# Nanobody design against a bacterial UspA domain-containing protein

Target, UspA domain-containing protein: MKMIILAISTTRQSPKTVEYALETAKAQGAKLLGLFIVDPSLPDGIFAKLTDIGFIGDKPSEHLHQSILKEYENRATKRLMEICEMSKAKGLECETIIREGEFLKECLDVIKEKKADMVILTRAKRSYLSRFLFGSAVSELMKYAPCPVKVVEEN

Starting nanobody, numbered sequentially along its chain: QVQLVESGGGSVQPGGSLRLSCVVSGYTVGDLPLGWFRQVPGKGLEWVSGIIKRFNATYYADSVKGRFTISQDNAKNTVYLQMNSLKPEDTAMYYCAALHIDFETGRFPDYWGKGTQVTVSS

This is the structural model for those sequences.
């Protein structure tokens, strides 16, 4: 059975990308893998901002840092569950994976581990995080991935 | 647009109490970090207290710990600062502030009220 990875790193809605992934998986008789990559630099940045401004004073705690990371991961899980429900509604098998790390490295690792036949991802032009974090990463993924990479524009 | 409006300031003698309120409009307080800051004229802004209710966390400057209590009423979209055992050095303009955390963009815009005066004197 072919496997198509839908790779995301934001909880922002990406309806064109999700629809493309579902339609492509259905047309190819493929299993869909929802891959969410949590970039630790975002939770780290939030924590640093809270301490730098002083909303939590000058005595930050590892508990708060871990709570911010857990909240981000909870949002990731919810997003993947939504995608998987849409996939099942179309009669598709769906698997979900959450990774923490750099997008390029984690995406390539999962492609290799799962022997993916295709990777689909989004480029949301209005997303500061996507524009900042994925510019060169998307280009490098297209260059180094052992399978086709499709980038869907959400605009 | 997010707006923060403080109230409850006033004059009180040492040892007295005041409760400050900050009503937030244009955003639901349950999801954002909120805090109280204060400023004596001619001096820098000093952090007083913070609350991040989603993470069950409250924070206090050492100078107010045990005397001040921050709280949040989500039904009223309001954050409070209960100030007990007030001292002359607590005299300042008190500001309510909110930090939006955008997990999708990684941006942290902050919003500030215009302040309410607290004066502690004999």
């Amino acid at each position: 059975m072919k496997m198509i990875i839908l790779a995301i790193s934001t909880t922002r809605q990406s309806p064109k990308t999700v629809e493309y992934a579902l339609e492509t998986a259905k047309a190819q008789g493929a299993k869909l893998l929802g891959l969410f990559i949590v970039d630790p630099s975002l939770p780290d940045g939030i924590f640093a901002k809270l301490t730098d401004i002083g909303f939590i004073g000058d005595k930050p705690s590892e508990h708060l840092h871990q709570s911010i990371l857990k909240e981000y991961e909870n949002r990731a899980t919810k997003r993947l569950m939504e995608i998987c429900e849409m996939s099942k509604a179309k009669g598709l098998e769906c698997e979900t994976i959450i990774r923490e790390g750099e997008f390029l490295k984690e995406c390539l690792d999962v492609i290799k581990e799962k022997k993916a036949d295709m990777v689909i991802l989004t480029r949301a032009k209005r997303s500061y995080l996507s524009r900042f974090l994925f510019g060169s990463a998307v280009s490098e993924l297209m260059k180094y991935a052992p399978c086709p990479v499709k980038v869907v524009e959400e605009n | 647009q997010v707006q923060l409006v403080e109230s409850g300031g006033g004059s009180v003698q040492p040892g007295g109490s005041l409760r400050l309120s900050c009503v937030v409009s244009g955003y639901t307080v349950g999801d954002l970090p909120l805090g109280w800051f204060r400023q004596v004229p001619g001096k820098g802004l000093e952090w007083v207290s913070g609350i991040i209710k989603r993470f069950n966390a409250t924070y206090y400057a050492d100078s107010v710990k045990g005397r001040f209590t921050i709280s949040q009423d989500n039904a009223k979209n309001t954050v409070y600062l209960q100030m007990n055992s007030l001292k002359p050095e607590d005299t300042a303009m008190y500001y309510c502030a909110a930090l939006h955390i955008d997990f999708e963009t990684g941006r942290f815009p902050d919003y500030w009220g215009k302040g309410t005066q607290v004066t502690v004197s004999s």

All structures and binding effects here are computed predictions, not measurements.

## 1. Leu34Met/Gly106Pro/Arg107Ser

Binder Leu34 grazed target Phe55, while in CDR3, Gly106 grazed target Leu42 and Arg107 lay against target Tyr128. Put simply, these mutations made the binder stick less tightly in the prediction. No reliable pose emerged, perhaps because proline constrained the loop.

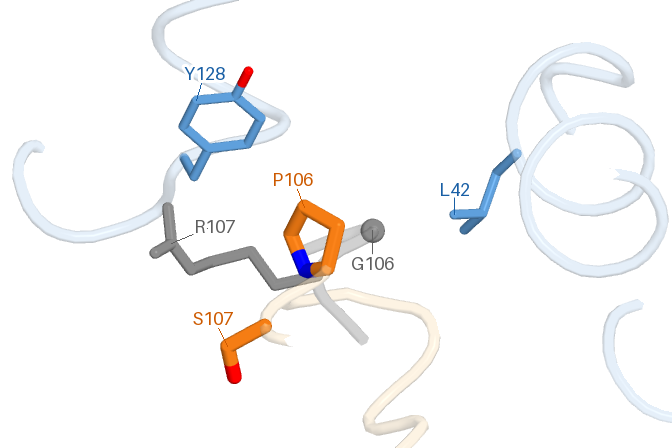
Gly106Pro/Arg107Ser overlaid on the parent's pose near target Leu42 and Tyr128, with old side chains gray, new ones orange and target residues blue. The close-ups each come from a single predicted structure, whose polar contacts are dashed; the text follows the consensus of the predictions, so the two can differ.

## 2. Arg54Tyr/Tyr59Gly/Phe108Glu

In CDR2, Arg54 formed a salt bridge with target Glu71 and Tyr59 touched target Ile56. CDR3's Phe108 covered target Gly45, Ile46 and Lys49. When these mutations were introduced into the parent, predicted binding weakened. The model could not place the binder confidently, plausibly because a charge pair and two aromatic contacts were removed together.

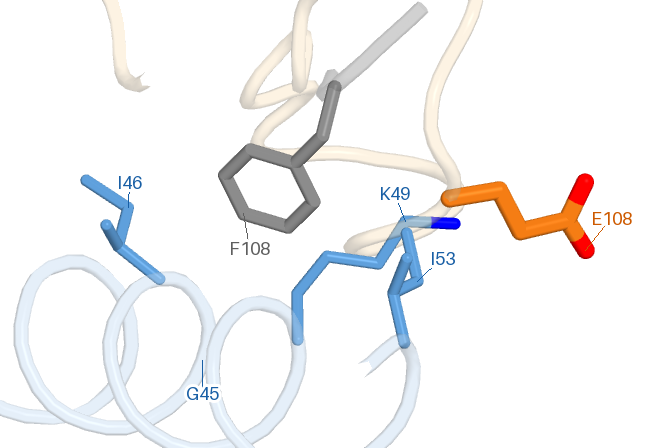
Phe108Glu overlaid on the parent's pose beside target Gly45, Ile46, Lys49 and Ile53.

## 3. Leu34Met/Glu104Asp/Arg107Ser

Two mutations from design 1 returned alongside a change at CDR3's Glu104, which rested on target Thr11 and Arg12. Relative to the parent, this design was predicted to bind about the same, and it was not kept. Asp104 hydrogen-bonded to target Thr11, Met34 still grazed target Phe55, and Ser107 had no steady contact. The gain and loss may have cancelled, and the comparison casts suspicion on the proline in design 1.

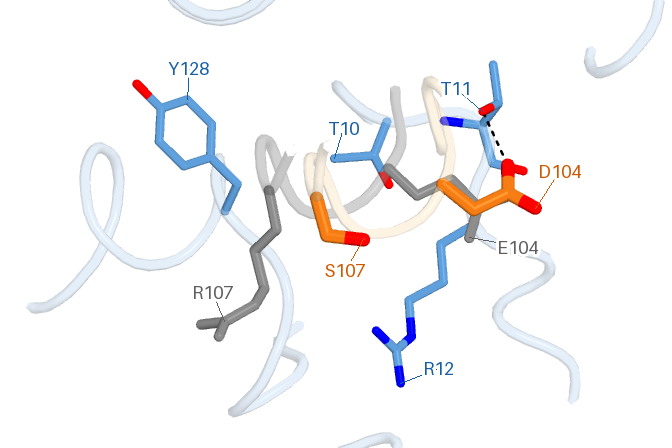
Glu104Asp/Arg107Ser with target Thr10, Thr11, Arg12 and Tyr128.

## 4. Leu34Phe/Pro109His/Asp110Glu

Leu34 in CDR1 only brushed target Phe55, and CDR3's Pro109 and Asp110 made no lasting contact. This variant showed a predicted affinity gain and became the parent. The new side chains themselves touched little, with Glu110 just reaching target Ile53. However, binder Leu99 gained target Ile53, Ile101 gained target Leu50, and the Phe103 backbone hydrogen-bonded to target Tyr72. The benefit may have come indirectly, from a reseated CDR3.

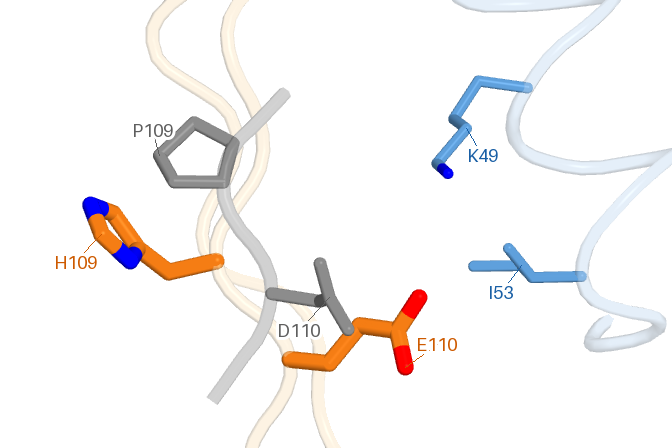
Pro109His/Asp110Glu near target Lys49 and Ile53.

## 5. Gly35Lys/Phe55Asn

Binder Gly35 lay at the edge of target Phe55. The binder's own Phe55, in CDR2, sat against helical target residues Leu64, Ser67, Ile68 and Glu71. Relative to the parent, the pair made the predicted interaction much weaker. There was no dependable pose. Asparagine probably covered that partly hydrophobic surface poorly, and lysine may have crowded the site.

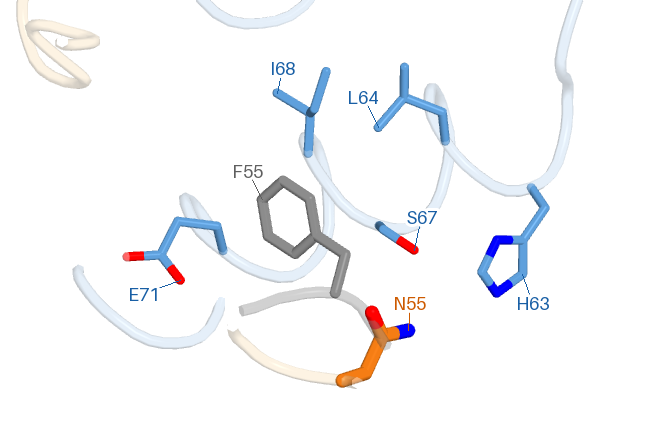
Phe55Asn overlaid on the parent's pose beside target His63, Leu64, Ser67, Ile68 and Glu71.

## 6. Phe55Leu/Phe103Tyr/Phe108Gly

Besides binder Phe55 on its helix, this design changed Phe103, which touched target Ile46, Glu71, Tyr72 and Arg75, and Phe108, which touched target Ile46, Lys49 and Leu50. Swapping in these residues left a weaker predicted binder. Leu55 reached only target His63 and Ser67, Tyr103 traded target Ile46 for Ile68, and Gly108 made scant contact. The pose shifted, suggesting that the original rings had helped fix it.

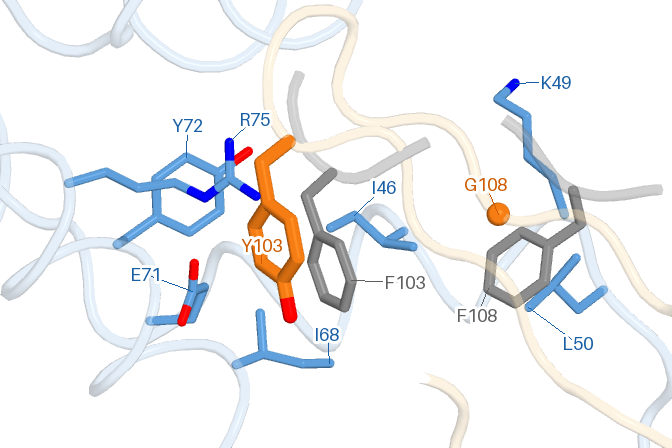
Phe103Tyr/Phe108Gly with target Ile46, Lys49, Leu50, Ile68, Glu71, Tyr72 and Arg75.

## 7. Ala97Phe/Gly106Val

In CDR3, Ala97 touched target Phe55, and Gly106 skimmed target Leu42 and Ile46. Put simply, the pair made the binder stick far more tightly in the prediction, and it was carried forward. Phe97 packed against target Ile53 and Phe55, while Val106 covered target Leu42, Gly45 and Ile46. Larger nonpolar side chains likely buried surface that the small ones had left open, though their separate contributions are unknown.

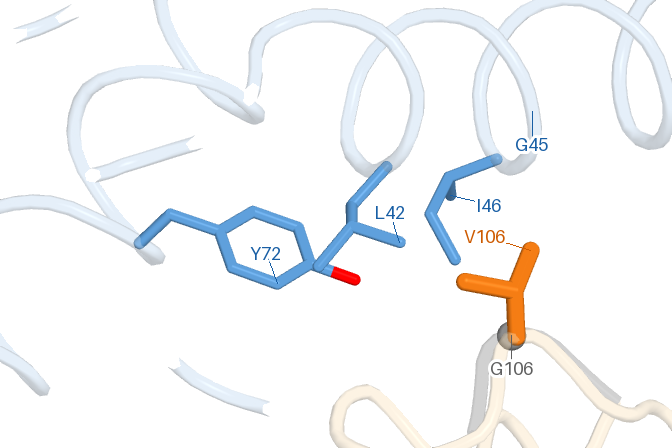
Gly106Val with target Leu42, Gly45, Ile46 and Tyr72.

## 8. Phe55Leu/Phe103Leu

Binder Phe55 and Phe103 flanked target Glu71, also reaching target Ile68 and Ile46, respectively. When both leucines were introduced into the parent, predicted binding fell sharply. Leu55 retained only target Ser67. Leu103 kept target Tyr72 and Arg75 but lost Ile46 and Glu71. Hydrophobicity alone seemed insufficient without the breadth of a ring.

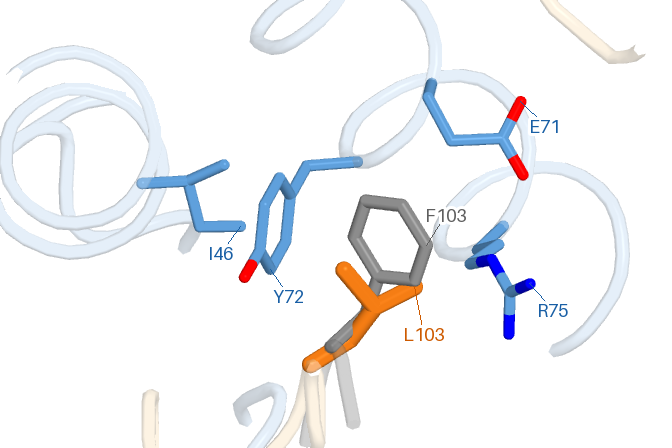
Phe103Leu with target Ile46, Glu71, Tyr72 and Arg75.

## 9. Phe55Ala/Tyr59Val

In CDR2, Phe55 spanned the target helix from Leu64 to Glu71, and Tyr59 rested on target Ile56. Relative to the parent, this design was expected to bind far worse. Ala55 kept only target Leu64 and added a backbone hydrogen bond to His63. Val59 touched target Phe55, while framework Trp47 lost target Ile56 and Gly57. The smaller side chains apparently loosened the hold on both helix and loop.

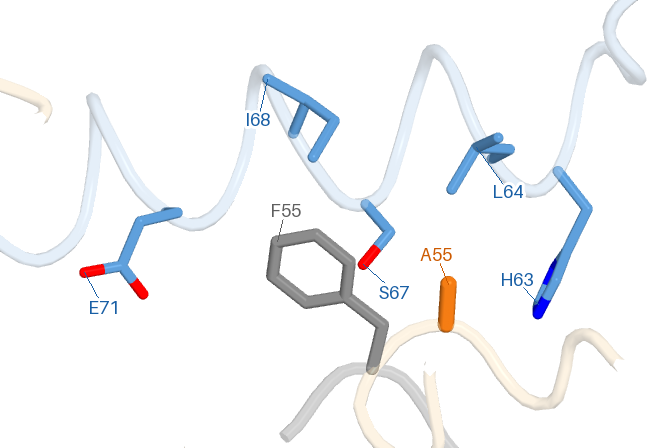
Phe55Ala with target His63, Leu64, Ser67, Ile68 and Glu71.

## 10. Phe55Val/Phe103Lys

The two binder rings around target Glu71 were replaced again, including the one touching target Tyr72 and Arg75. This variant showed a large predicted affinity loss. Its placement was uncertain. Valine was probably too short, and lysine would have brought positive charge near target Arg75.

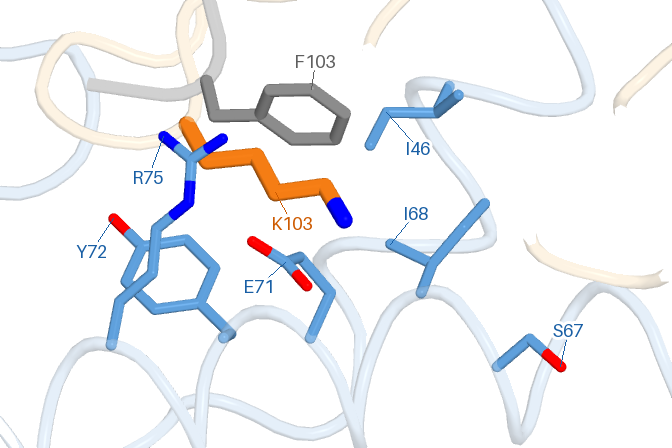
Phe103Lys with target Ile46, Ser67, Ile68, Glu71, Tyr72 and Arg75.

## 11. Pro33Phe/Phe108Ile

CDR1's Pro33 touched target Phe55, and CDR3's Phe108 lay on target Ile46 and Lys49. Relative to the parent, the mutations made the modelled interaction weaker. Both new residues reached target Leu50, but Ile108 gave up target Ile46, and binder Glu110 lost a salt bridge to target Lys49. These losses may have outweighed the added packing.

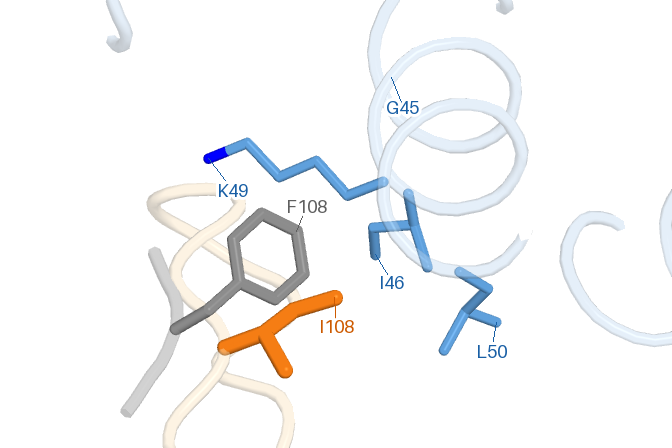
Phe108Ile with target Gly45, Ile46, Lys49 and Leu50.

## 12. Phe103Gln/Phe108Ser

Both of these CDR3 phenylalanines packed against target Ile46. Swapping in glutamine and serine left a much weaker predicted binder. No convincing pose was found, likely because polar side chains made poor partners for that hydrophobic residue.

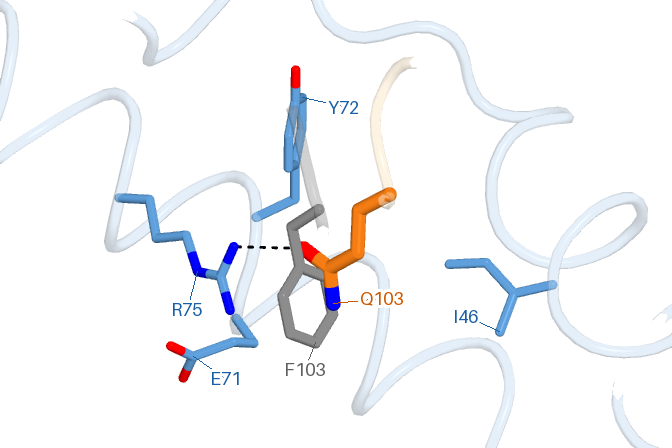
Phe103Gln with target Ile46, Glu71, Tyr72 and Arg75.

## 13. Ile52Phe/Phe108Tyr

CDR2's Ile52 contacted target Phe55, while binder Phe108 bridged target Ile46 and Lys49. Put simply, the pair made the binder stick far less tightly in the model. Phe52 touched target Leu64 instead, and Tyr108 kept only target Lys49. Extra bulk or the hydroxyl may have disturbed the fit, but the contacts do not fully explain so large a drop.

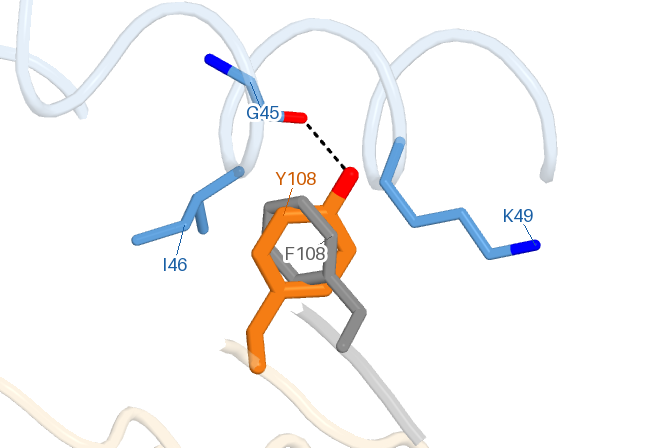
Phe108Tyr with target Gly45, Ile46 and Lys49.

## 14. Gly35Ala/Glu104Asp

Binder Gly35 grazed target Phe55, and Glu104 now rested on target Thr10. When these mutations were introduced into the parent, predicted binding improved, making this the new parent. Asp104 hydrogen-bonded to the side chain and backbone of target Thr11 and formed a salt bridge with target Arg75. Ala35 still made little contact, though framework Phe37 and Trp47 gained target Ile53. The shorter acid may have fitted this polar site better, but it was never tested alone, and design 3 had included it without a gain.

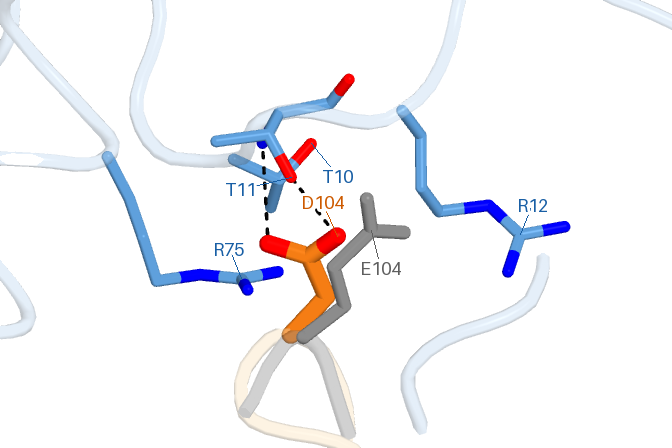
Glu104Asp with target Thr10, Thr11, Arg12 and Arg75.

## 15. Ile101Tyr/Phe103Ile

CDR3's Ile101 and Phe103 shared target Ile46, with Phe103 also touching target Glu71, Tyr72 and Arg75. Relative to the parent, this design was predicted to bind much worse. Tyr101 hydrogen-bonded to target Glu71, but position 103 lost that residue and its backbone bond to target Tyr72. Framework contacts with target Asp58 were also lost. The new hydrogen bonds apparently could not offset the disturbed fit.

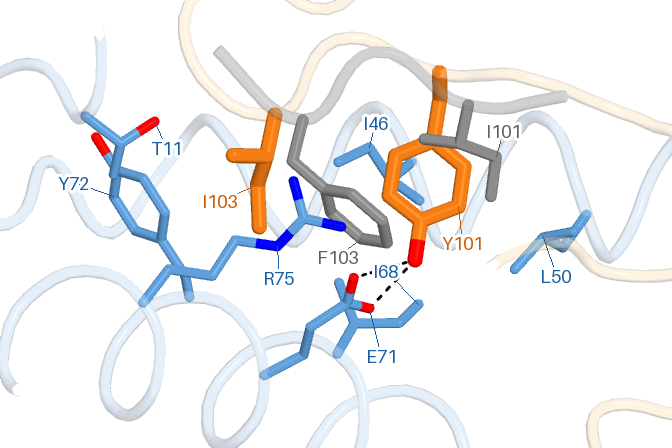
Ile101Tyr/Phe103Ile with target Thr11, Ile46, Leu50, Ile68, Glu71, Tyr72 and Arg75.

## 16. Phe55Ile/Phe108Asp

Binder Phe55 covered the target helix around Ile68, and Phe108 covered target Ile46 and Lys49. This variant gave a steep loss in predicted affinity, with no trustworthy pose. As with glutamate in design 2, an acid near target Lys49 did not appear to replace nonpolar packing, although Ile55 could also have been responsible.

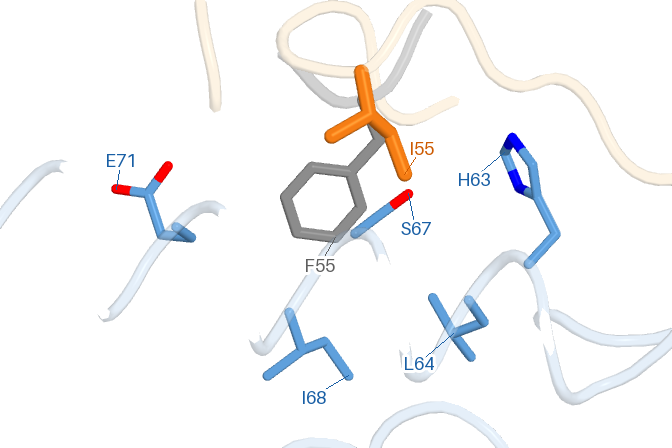
Phe55Ile overlaid on the parent's pose beside target His63, Leu64, Ser67, Ile68 and Glu71.

## 17. Pro33Phe/Phe103His/Phe108Trp

Binder Pro33 touched target Leu50 and Phe55, while Phe103 and Phe108 flanked target Ile46. Relative to the parent, the mutations made the computed interaction far weaker. The pose could not be established. Histidine may have been too polar, or the other two rings too bulky.

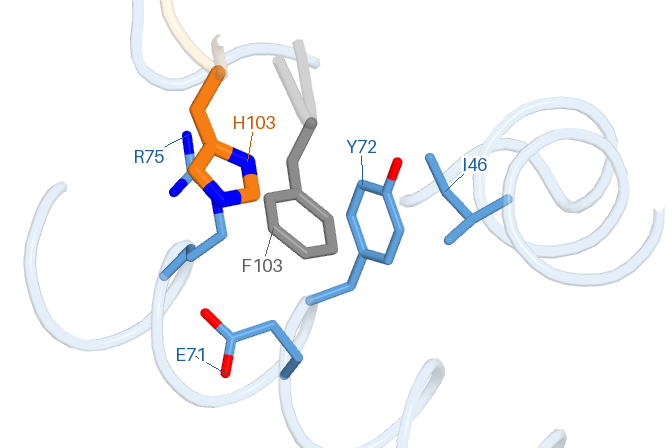
Phe103His overlaid on the parent's pose beside target Ile46, Glu71, Tyr72 and Arg75.

## The best design and what the target wants

Design 14 was best overall, carrying Leu34Phe/Gly35Ala/Ala97Phe/Glu104Asp/Gly106Val/Pro109His/Asp110Glu. It had a confidently modelled interface and was predicted to bind far better than the starting nanobody.

Final sequence: QVQLVESGGGSVQPGGSLRLSCVVSGYTVGDLPFAWFRQVPGKGLEWVSGIIKRFNATYYADSVKGRFTISQDNAKNTVYLQMNSLKPEDTAMYYCFALHIDFDTVRFHEYWGKGTQVTVSS

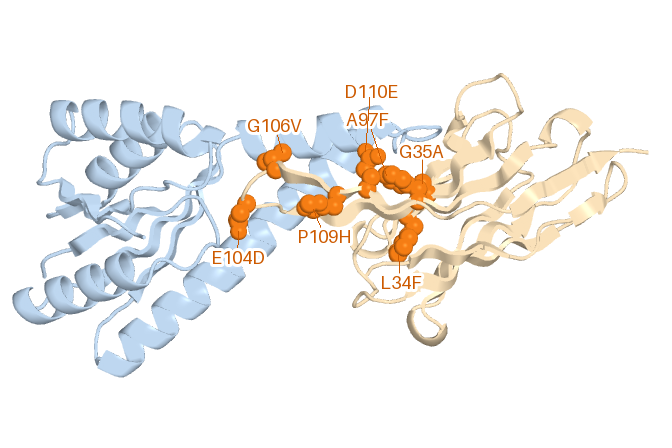
The final complex, with the target pale blue, the binder pale orange and side chains that differ from the start as orange spheres.

The predictions favor phenylalanine at three binder positions: 55 against target Leu64 and Ile68, 103 between target Ile46 and Tyr72, and 108 over target Ile46 and Lys49. They also favor nonpolar filling, with Phe97 on target Ile53 and Val106 on target Leu42 and Ile46.

Around this core, the favored design paired binder Asp104 with target Thr11 and Arg75, Arg54 with target Glu71, Glu110 with target Lys49, and framework Lys65 with target Asp58.

The predictions argue against replacing the three phenylalanines, even with other aromatics, and more tentatively against proline at binder position 106, lysine at 35, or added bulk at 33, 52 and 101. Every design combined mutations, so each single-position preference remains an inference.